The target was a glycosyl transferase from Rhizobiaceae: MLTVILQNRDAEAGLAYTLAGLVPGAVEGLVSDVMVLDQGSRDQSRAVADAAGARFLEVWTLQQALAEARGSWVLFLEAGARPMGRWIEDVAEHMALRGGTARFTRSRLHRRNLLDRLLRRGSPLALGLLLPIATARAEARDETPEAFAARLSARRSLACELVPAGILKD

The starting binder was a 76-residue minibinder: MNKKAKKLLKKVLKELKKEGFSKEQLDKAAEEAKKSLDSKIPSLVIFGALIELADGMSRKKFYKIYKKHQEEVKKS

Predicted starting complex, target first:
């Protein structure tokens, strides 16, 4: 089972978009729970998370979030990101094969956009981060998911693509 | 299966009908939501099924309607 942990700040529209994109994962029984680690939002982010049944945390540590996760694997995403294609099957296969720490492939449809080029230099979470919960708990410090992802340099790639956060317009 | 989730869905759809959505739009959303009301996150499934209707109204208004009925269902 997979726990999805979302990093969010003032991104209520992007958060809604990501949560909607996770619905098939909940339908198929892959996603067991969703947590939103909020970095001081003043928009409708809490209302969005509450409506979707995601746990919204305003005061948190990464270790606390991982201790409360219900899944045996964890997927870190930024609010606004969207897994594409056969991501449910690809993630489930990777988990079954015990493939270790992985990231998504960057969306081909958004690589040629000038804005997409600018966003390539953004977050260490731009391609997500998928790993076993035991590994995440062993490696986590008092840090953001973004900082955590930056430290985990060894990577495998899922065949499925991710549209990174920040591509969305109002 | 999930009694509170079914009640929530019914209440939200009833209020959305008052907002002018067609029977066809509401029936489609209801059918989509019913596929997985027994999921581990039934609120997410309902949210996903109804968020497309939010394009026809203010998202702030949609969240307000949804939260109102979510709270009412918890109290009953």
């Amino acid at each position: 089972m997979l726990t999805v942990i979302l990093q969010n700040r003032d991104a209520e529209a992007g958060l809604a978009y990501t949560l909607a994109g996770l619905v098939p994962g909940a339908v198929e029984g892959l996603v067991s729970d969703v947590m939103v680690l909020d970095q001081g939002s003043r928009d409708q982010s809490r209302a969005v998370a509450d409506a979707a049944g995601a746990r919204f945390l305003e005061v948190w540590t990464l270790q606390q979030a991982l201790a409360e996760a219900r899944g045996s694997w964890v997927l870190f995403l930024e609010a606004g990101a969207r897994p594409m294609g056969r991501w449910i099957e690809d993630v489930a296969e990777h988990m079954a094969l015990r493939g270790g720490t992985a990231r998504f492939t960057r969306s081909r449809l958004h690589r040629r956009n000038l804005l997409d080029r600018l966003l390539r230099r953004g977050s260490p979470l731009a391609l997500g981060l998928l790993l076993p919960i035991a590994t995440a708990r062993a490696e986590a410090r008092d840090e953001t998911p973004e900082a955590f992802a930056a430290r985990l340099s060894a990577r495998r790639s899922l065949a499925c693509e991710l549209v990174p956060a920040g591509i969305l317009k109002d | 299966m999930n009694k509170k989730a079914k009640k929530l869905l019914k209440k939200v759809l009833k209020e959305l009908k008052k907002e002018g959505f067609s029977k066809e739009q509401l029936d489609k959303a209801a059918e989509e939501a019913k596929k997985s009301l027994d999921s581990k996150i039934p609120s997410l499934v309902i949210f996903g099924a109804l968020i497309e209707l939010a394009d026809g109204m203010s998202r702030k208004k949609f969240y307000k309607i949804y939260k109102k009925h979510q709270e009412e269902v918890k109290k009953s």

The site on the target was largely nonpolar. It comprised a helical stretch (Ala16, Leu19, Ala20, Leu22, Val23, Ala26, Val27), an alanine-rich helix (Ala47, Val48, Asp50, Ala51, Ala52), strand residues Asp33 and Val34, and loop residues Met1, Val31, Ser32, Gln44 and Gly53. All structures here were modeled, so every effect on binding is a prediction rather than a measurement.

## Step 1: position 30

The replacement p.Ala30Gly altered helix 2 of the starting binder, which could not be placed reliably on the target. Computed binding went up, and the variant became the parent, the design on which further replacements were made. Gly30 made no persistent contact with the target, so contacts did not explain the gain.

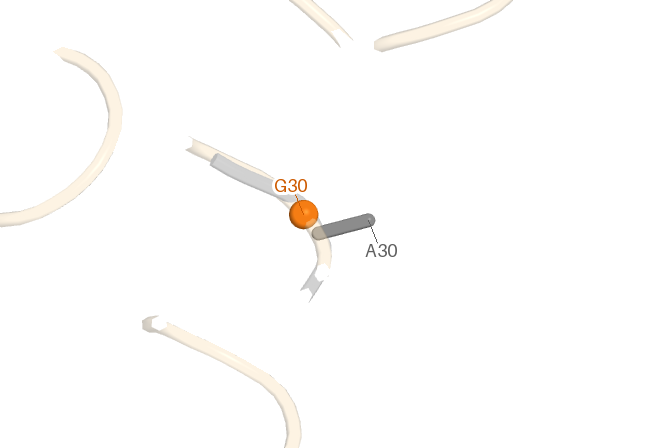
The site of p.Ala30Gly, with no target residue near enough to draw; close-ups show the old side chain in gray, the new in orange and target residues in blue. Each close-up shows one of several predicted models, with close polar atoms joined by dashes; the text counts only contacts that most of the models share.

## Step 2: position 44

In p.Leu44His, histidine replaced a helix 3 leucine that lay against target Leu19, Leu22 and Val23 and shared a backbone hydrogen bond with target Ala52. The variant was inferior by the score and was dropped. Its placement was uncertain; a polar ring probably suited this hydrocarbon patch less well.

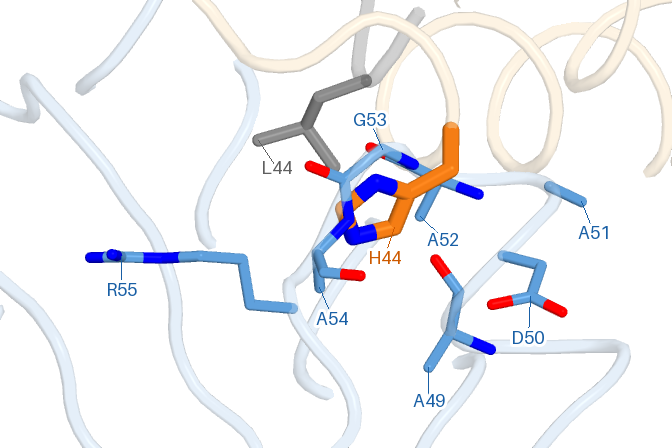
The p.Leu44His variant laid onto the parent's pose, near target Ala51, Ala52 and Gly53.

## Step 3: position 41

The binder's loop residue Ile41, changed by p.Ile41Leu, rested on target Val31, Ser32 and Asp33. Predicted affinity was higher, and this became the parent. Leu41 kept those neighbors and also reached target Ala26, perhaps because leucine branches farther from the backbone.

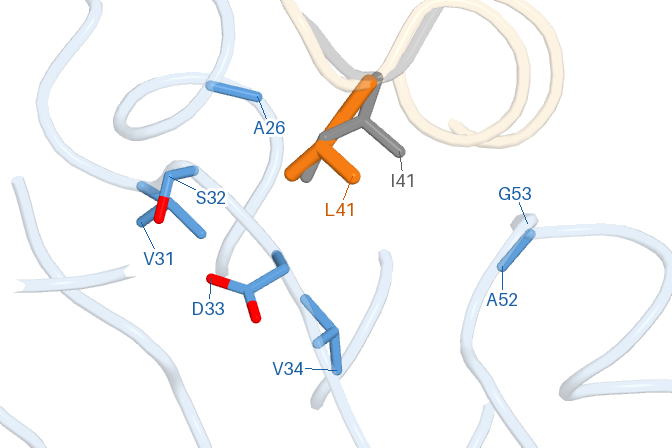
The p.Ile41Leu replacement beside target Ala26, Val31, Ser32 and Asp33.

## Step 4: position 45

The replacement p.Val45Leu enlarged a helix 3 residue that only grazed target Val23 and Val27. Computed binding fell sharply, and valine stayed. No dependable binding arrangement emerged, possibly because the longer side chain crowded the target helix.

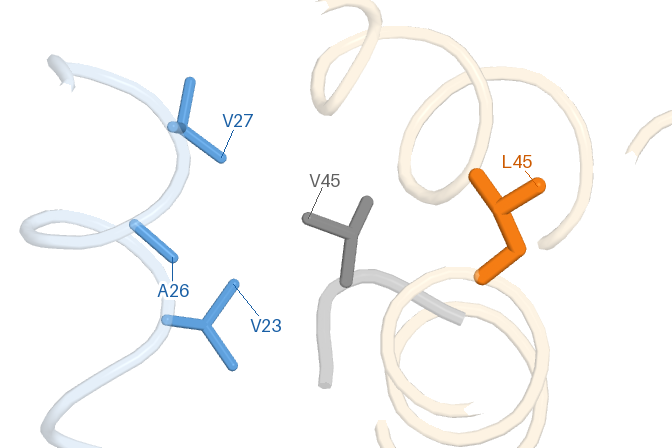
The p.Val45Leu variant laid onto the parent's pose, near target Val23, Ala26 and Val27.

## Step 5: position 44

With p.Leu44Lys, lysine took the place of the leucine seated on target Leu19, Leu22 and Val23. The variant was far inferior by the score and was discarded. It could not be positioned reliably, consistent with the cost of burying a charge among nonpolar groups.

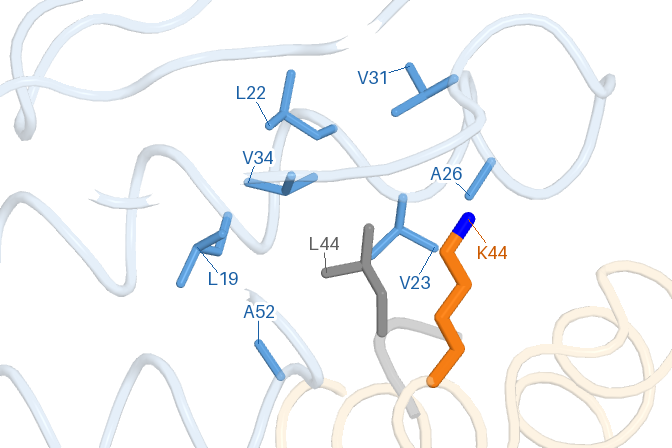
The p.Leu44Lys variant laid onto the parent's pose, by target Leu19, Leu22 and Val23.

## Step 6: position 63

Tyr63, in the binder's helix 4, covered target Ala47 and Val48 before p.Tyr63Arg. Predicted affinity was much lower, so tyrosine remained. The model settled on no clear pose. A flexible, charged chain probably covered these small hydrophobic residues less well than a flat ring.

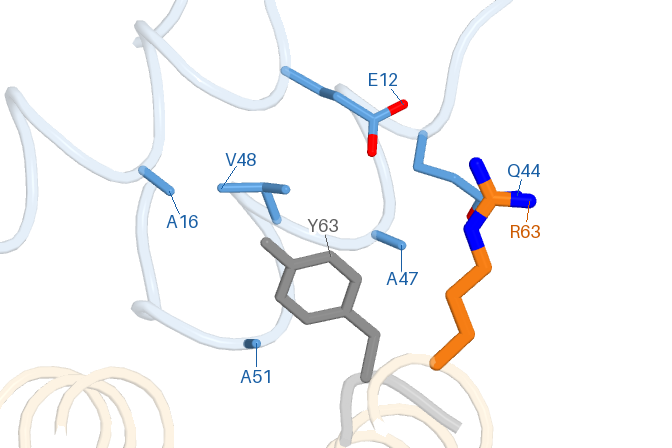
The p.Tyr63Arg variant laid onto the parent's pose, near target Ala47 and Val48.

## Step 7: position 43

The replacement p.Ser43Asp changed a helix 3 serine that brushed target Ala51, Ala52 and Gly53. Computed binding rose, giving a new parent. Asp43 sat against target Gly53, while binder Ser39 and Gln70 gained hydrogen bonds to the backbones of target Ala26 and Ala51, respectively. Aspartate often stabilizes the start of a helix and may have steadied the interface in that way.

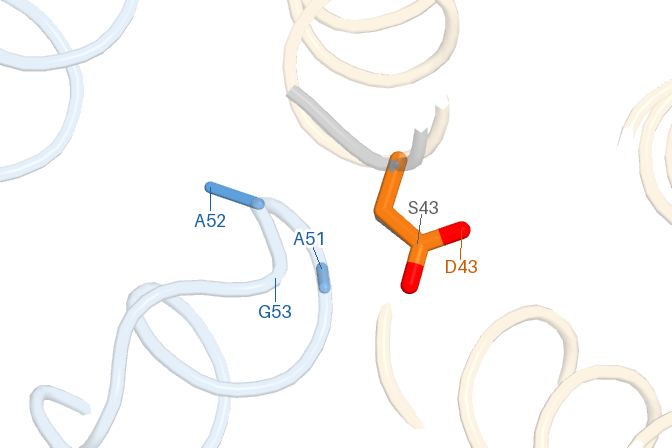
The p.Ser43Asp replacement beside target Ala51, Ala52 and Gly53.

## Step 8: position 47

In p.Phe47Trp, tryptophan replaced a helix 3 ring lodged among target Ala16, Leu19, Val48, Ala51 and Ala52. By the score the variant was far inferior, and it was set aside. The binder shifted, leaving Trp47 against target Leu19, Ala20, Val23 and Ala52. Binder Ile51 reached target Gly21 and Arg82, and binder Asp55 formed a salt bridge with that arginine, but binder Ser36, Ser39 and Leu41 lost their hold on target Ala26 and Val27. The larger ring apparently did not fit the original hollow.

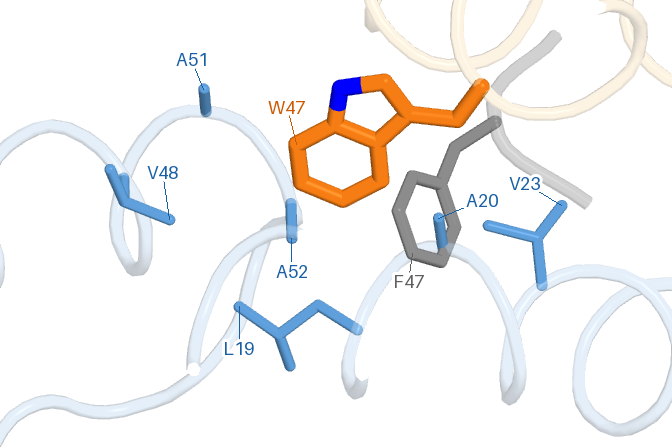
The p.Phe47Trp replacement, with the old binder laid onto the new pose, near target Leu19, Val23 and Ala52.

## Step 9: positions 36 and 66

The pair p.Ser36Ala + p.Tyr66Ala altered a helix 2 serine touching target Val27 and a helix 4 tyrosine that lay on target Ala51 and hydrogen-bonded to its backbone. Computed binding went down steeply, and neither was kept. Binder Ala36 lost contact; Ala66 still touched target Ala51, but both its hydrogen bond and that of binder Gln70 were gone. Binder Lys35 and Val45 now met target Val27, and binder Lys67 paired with target Asp50. The lost hydrogen bonds probably outweighed these additions, though the replacements were not tested separately.

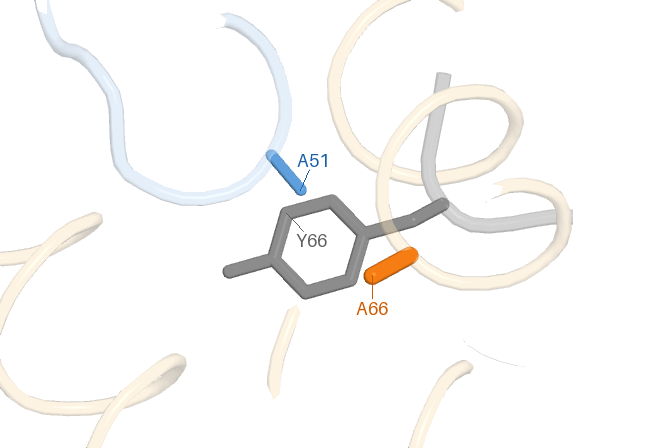
The p.Tyr66Ala replacement beside target Ala51.

## Step 10: position 67

The replacement p.Lys67Arg changed a helix 4 lysine that had no lasting target contact in the parent. The variant was superior by the score and was carried forward. Arg67 lay against target Asp50 and Ala51 and formed a salt bridge with the aspartate. Engaging this edge of the site was the likely benefit.

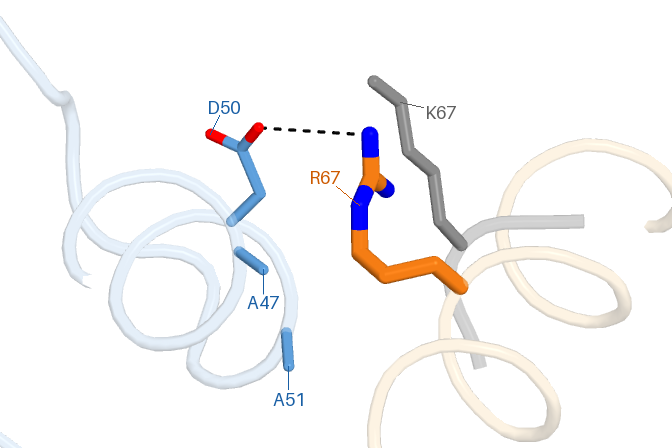
The p.Lys67Arg replacement near target Ala47, Asp50 and Ala51.

## Step 11: positions 44 and 47

In p.Leu44Tyr + p.Phe47Asn, both residues replaced touched target Leu19, the leucine also meeting Leu22 and Val23, and the phenylalanine Ala16, Val48, Ala51 and Ala52. Predicted affinity dropped greatly, and the parent stood. No trustworthy pose remained. Tyrosine may have been too bulky and asparagine too small and polar, but their effects could not be separated.

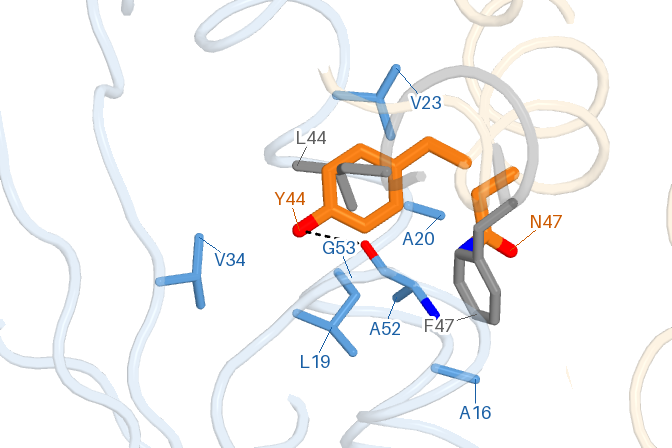
The p.Leu44Tyr + p.Phe47Asn replacements near target Ala16, Leu19, Val23 and Ala52.

## Step 12: position 41

The replacement p.Leu41Ala shortened the loop residue spanning target Ala26, Val31, Ser32 and Asp33. Computed binding was much weaker, so leucine was retained. Ala41 only skimmed target Ala26, and binder Ser39 lost its hydrogen bond there. A methyl group seemed too short to anchor the loop.

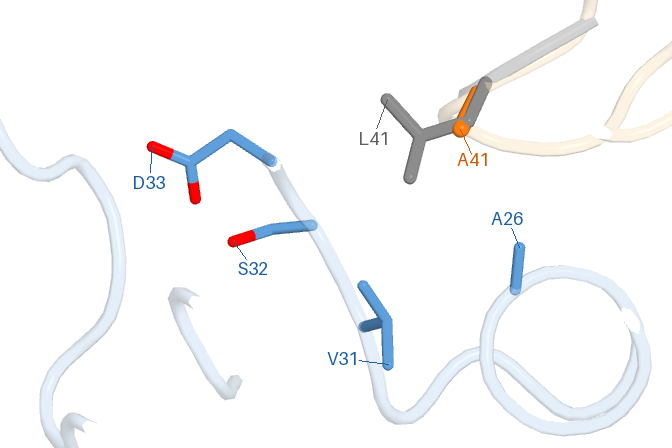
The p.Leu41Ala replacement beside target Ala26, Val31, Ser32 and Asp33.

## Step 13: positions 34 and 67

The pair p.Lys34Glu + p.Arg67Leu changed a helix 2 lysine without stable target contacts and the arginine that touched target Ala51 and paired with Asp50. Predicted affinity was higher, and both entered the parent. Glu34 likewise stayed clear of the target. Leu67 gave up the salt bridge but covered target Ala47 as well as Asp50 and Ala51. Broader nonpolar contact may have helped, although the charge reversal at binder position 34 could also have contributed.

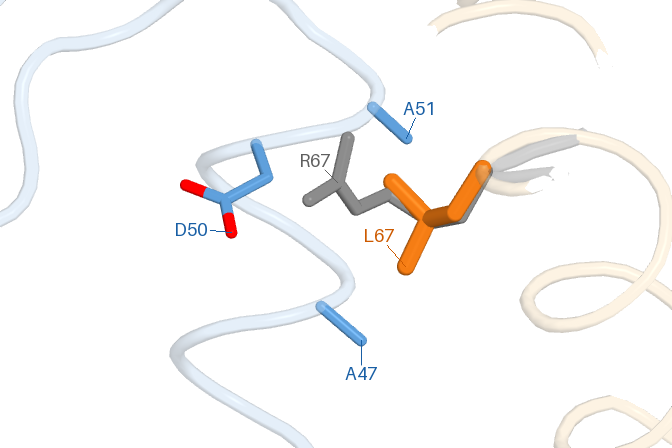
The p.Arg67Leu replacement beside target Ala47, Asp50 and Ala51.

## Step 14: positions 41 and 43

With p.Leu41Asn + p.Asp43Gly, the binder exchanged the leucine on target Ala26 and Val31 through Asp33, and the aspartate on target Gly53. The result was far inferior by the score and went no further. Asn41 made only glancing contact with target Ala26, Ser32 and Ala52, as did Gly43 with Ala51 and Ala52. The hydrogen bonds from binder Ser39 and Gln70 disappeared. Poorer packing, added flexibility or both may have loosened the interface.

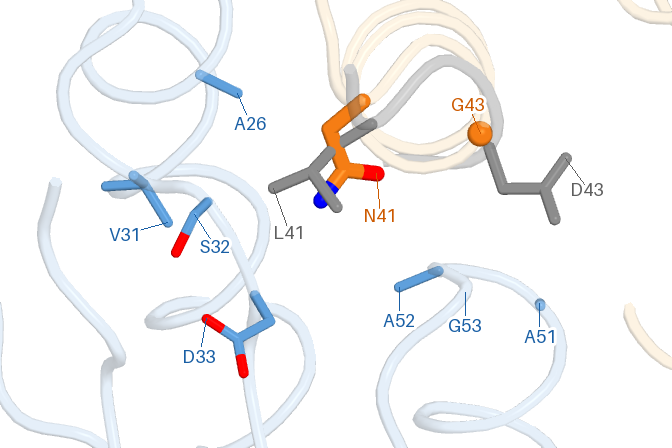
The p.Leu41Asn + p.Asp43Gly replacements near target Ala26, Ser32, Ala52 and Gly53.

## Step 15: position 44

The replacement p.Leu44Arg put arginine where leucine met target Leu19, Leu22 and Val23. Computed binding went far down, and the parent was unchanged. As with lysine, the binder's position became uncertain, again suggesting that this patch disfavored a long, charged group.

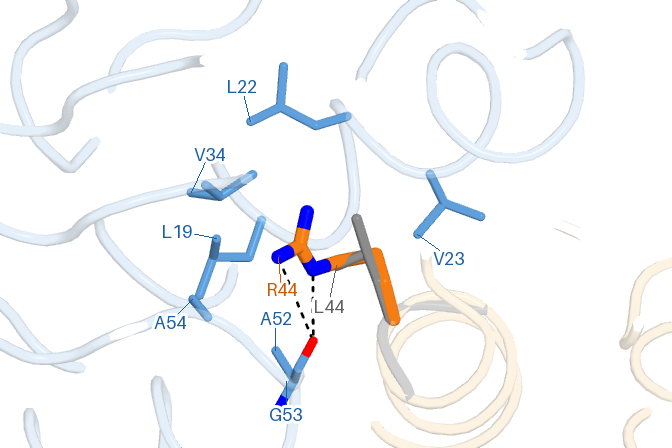
The p.Leu44Arg replacement near target Leu19, Leu22 and Val23.

## Step 16: position 44

The replacement p.Leu44His was revisited in the current parent, whose leucine still lay on target Leu19, Leu22 and Val23. Predicted affinity was far lower, and leucine stayed. This time a pose was obtained: His44 kept those contacts and the backbone bond to target Ala52, adding hydrogen bonds to the backbones of target Leu19 and Ala52. Binder Tyr63 reached target Gln44, but binder Ser39 lost its bond to target Ala26, and binder Asp43 left target Gly53. The new bonds apparently did not repay burying a polar ring and disturbing its neighbors.

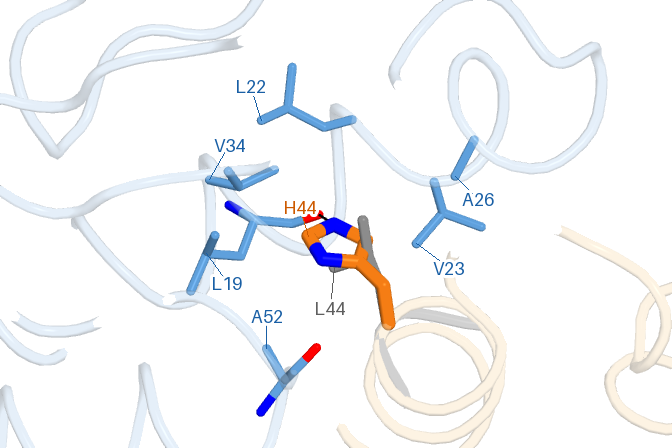
The p.Leu44His replacement among target Leu19, Leu22, Val23 and Ala52.

## The resulting design

The best design came from step 13 and carried p.Ala30Gly + p.Lys34Glu + p.Ile41Leu + p.Ser43Asp + p.Lys67Leu. It was far superior to the start by the score, and its interface was predicted with confidence.

Its sequence was: MNKKAKKLLKKVLKELKKEGFSKEQLDKAGEEAEKSLDSKLPDLVIFGALIELADGMSRKKFYKIYLKHQEEVKKS

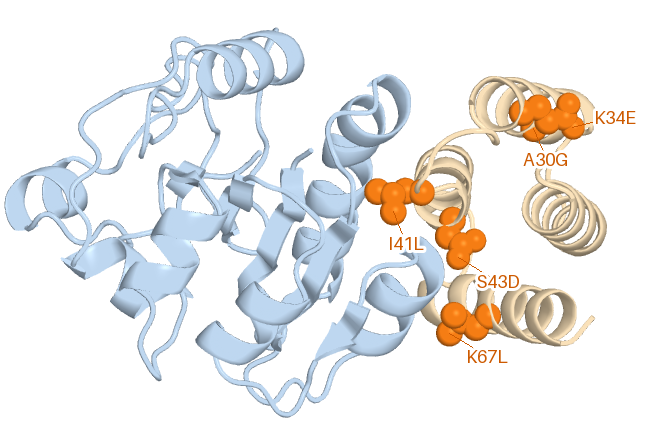
The whole final complex, with the target pale blue, the binder pale orange and side chains differing from the start as orange spheres.

## What the predictions favored

The predictions favored closely fitted hydrophobic side chains at the binder's core contacts: Leu44 on target Leu19, Leu22 and Val23; Phe47 between the target helices; Leu41 across target Ala26 and Val31 through Asp33; and Tyr63 over target Ala47 and Val48. At binder position 67 they favored a side chain engaging target Asp50 and Ala51, with no need for a salt bridge.

Polar binder residues mainly addressed the target's backbone: Ser39 bonded to Ala26, Tyr66 to Ala51, and Gln70 to Asp50 and Ala51, while Asp43 rested on Gly53. Binder Ser36, Lys40 and Lys60 completed the rim at target Val27, Met1 and Gln44, respectively. Binder Gly30 was favored without a direct contact.

The changes to avoid, on these predictions, were polar or charged residues at binder position 44, arginine at 63, extra bulk at 45 or 47, a shortened side chain at 41, and replacements that cost the surrounding hydrogen bonds to the target's backbone.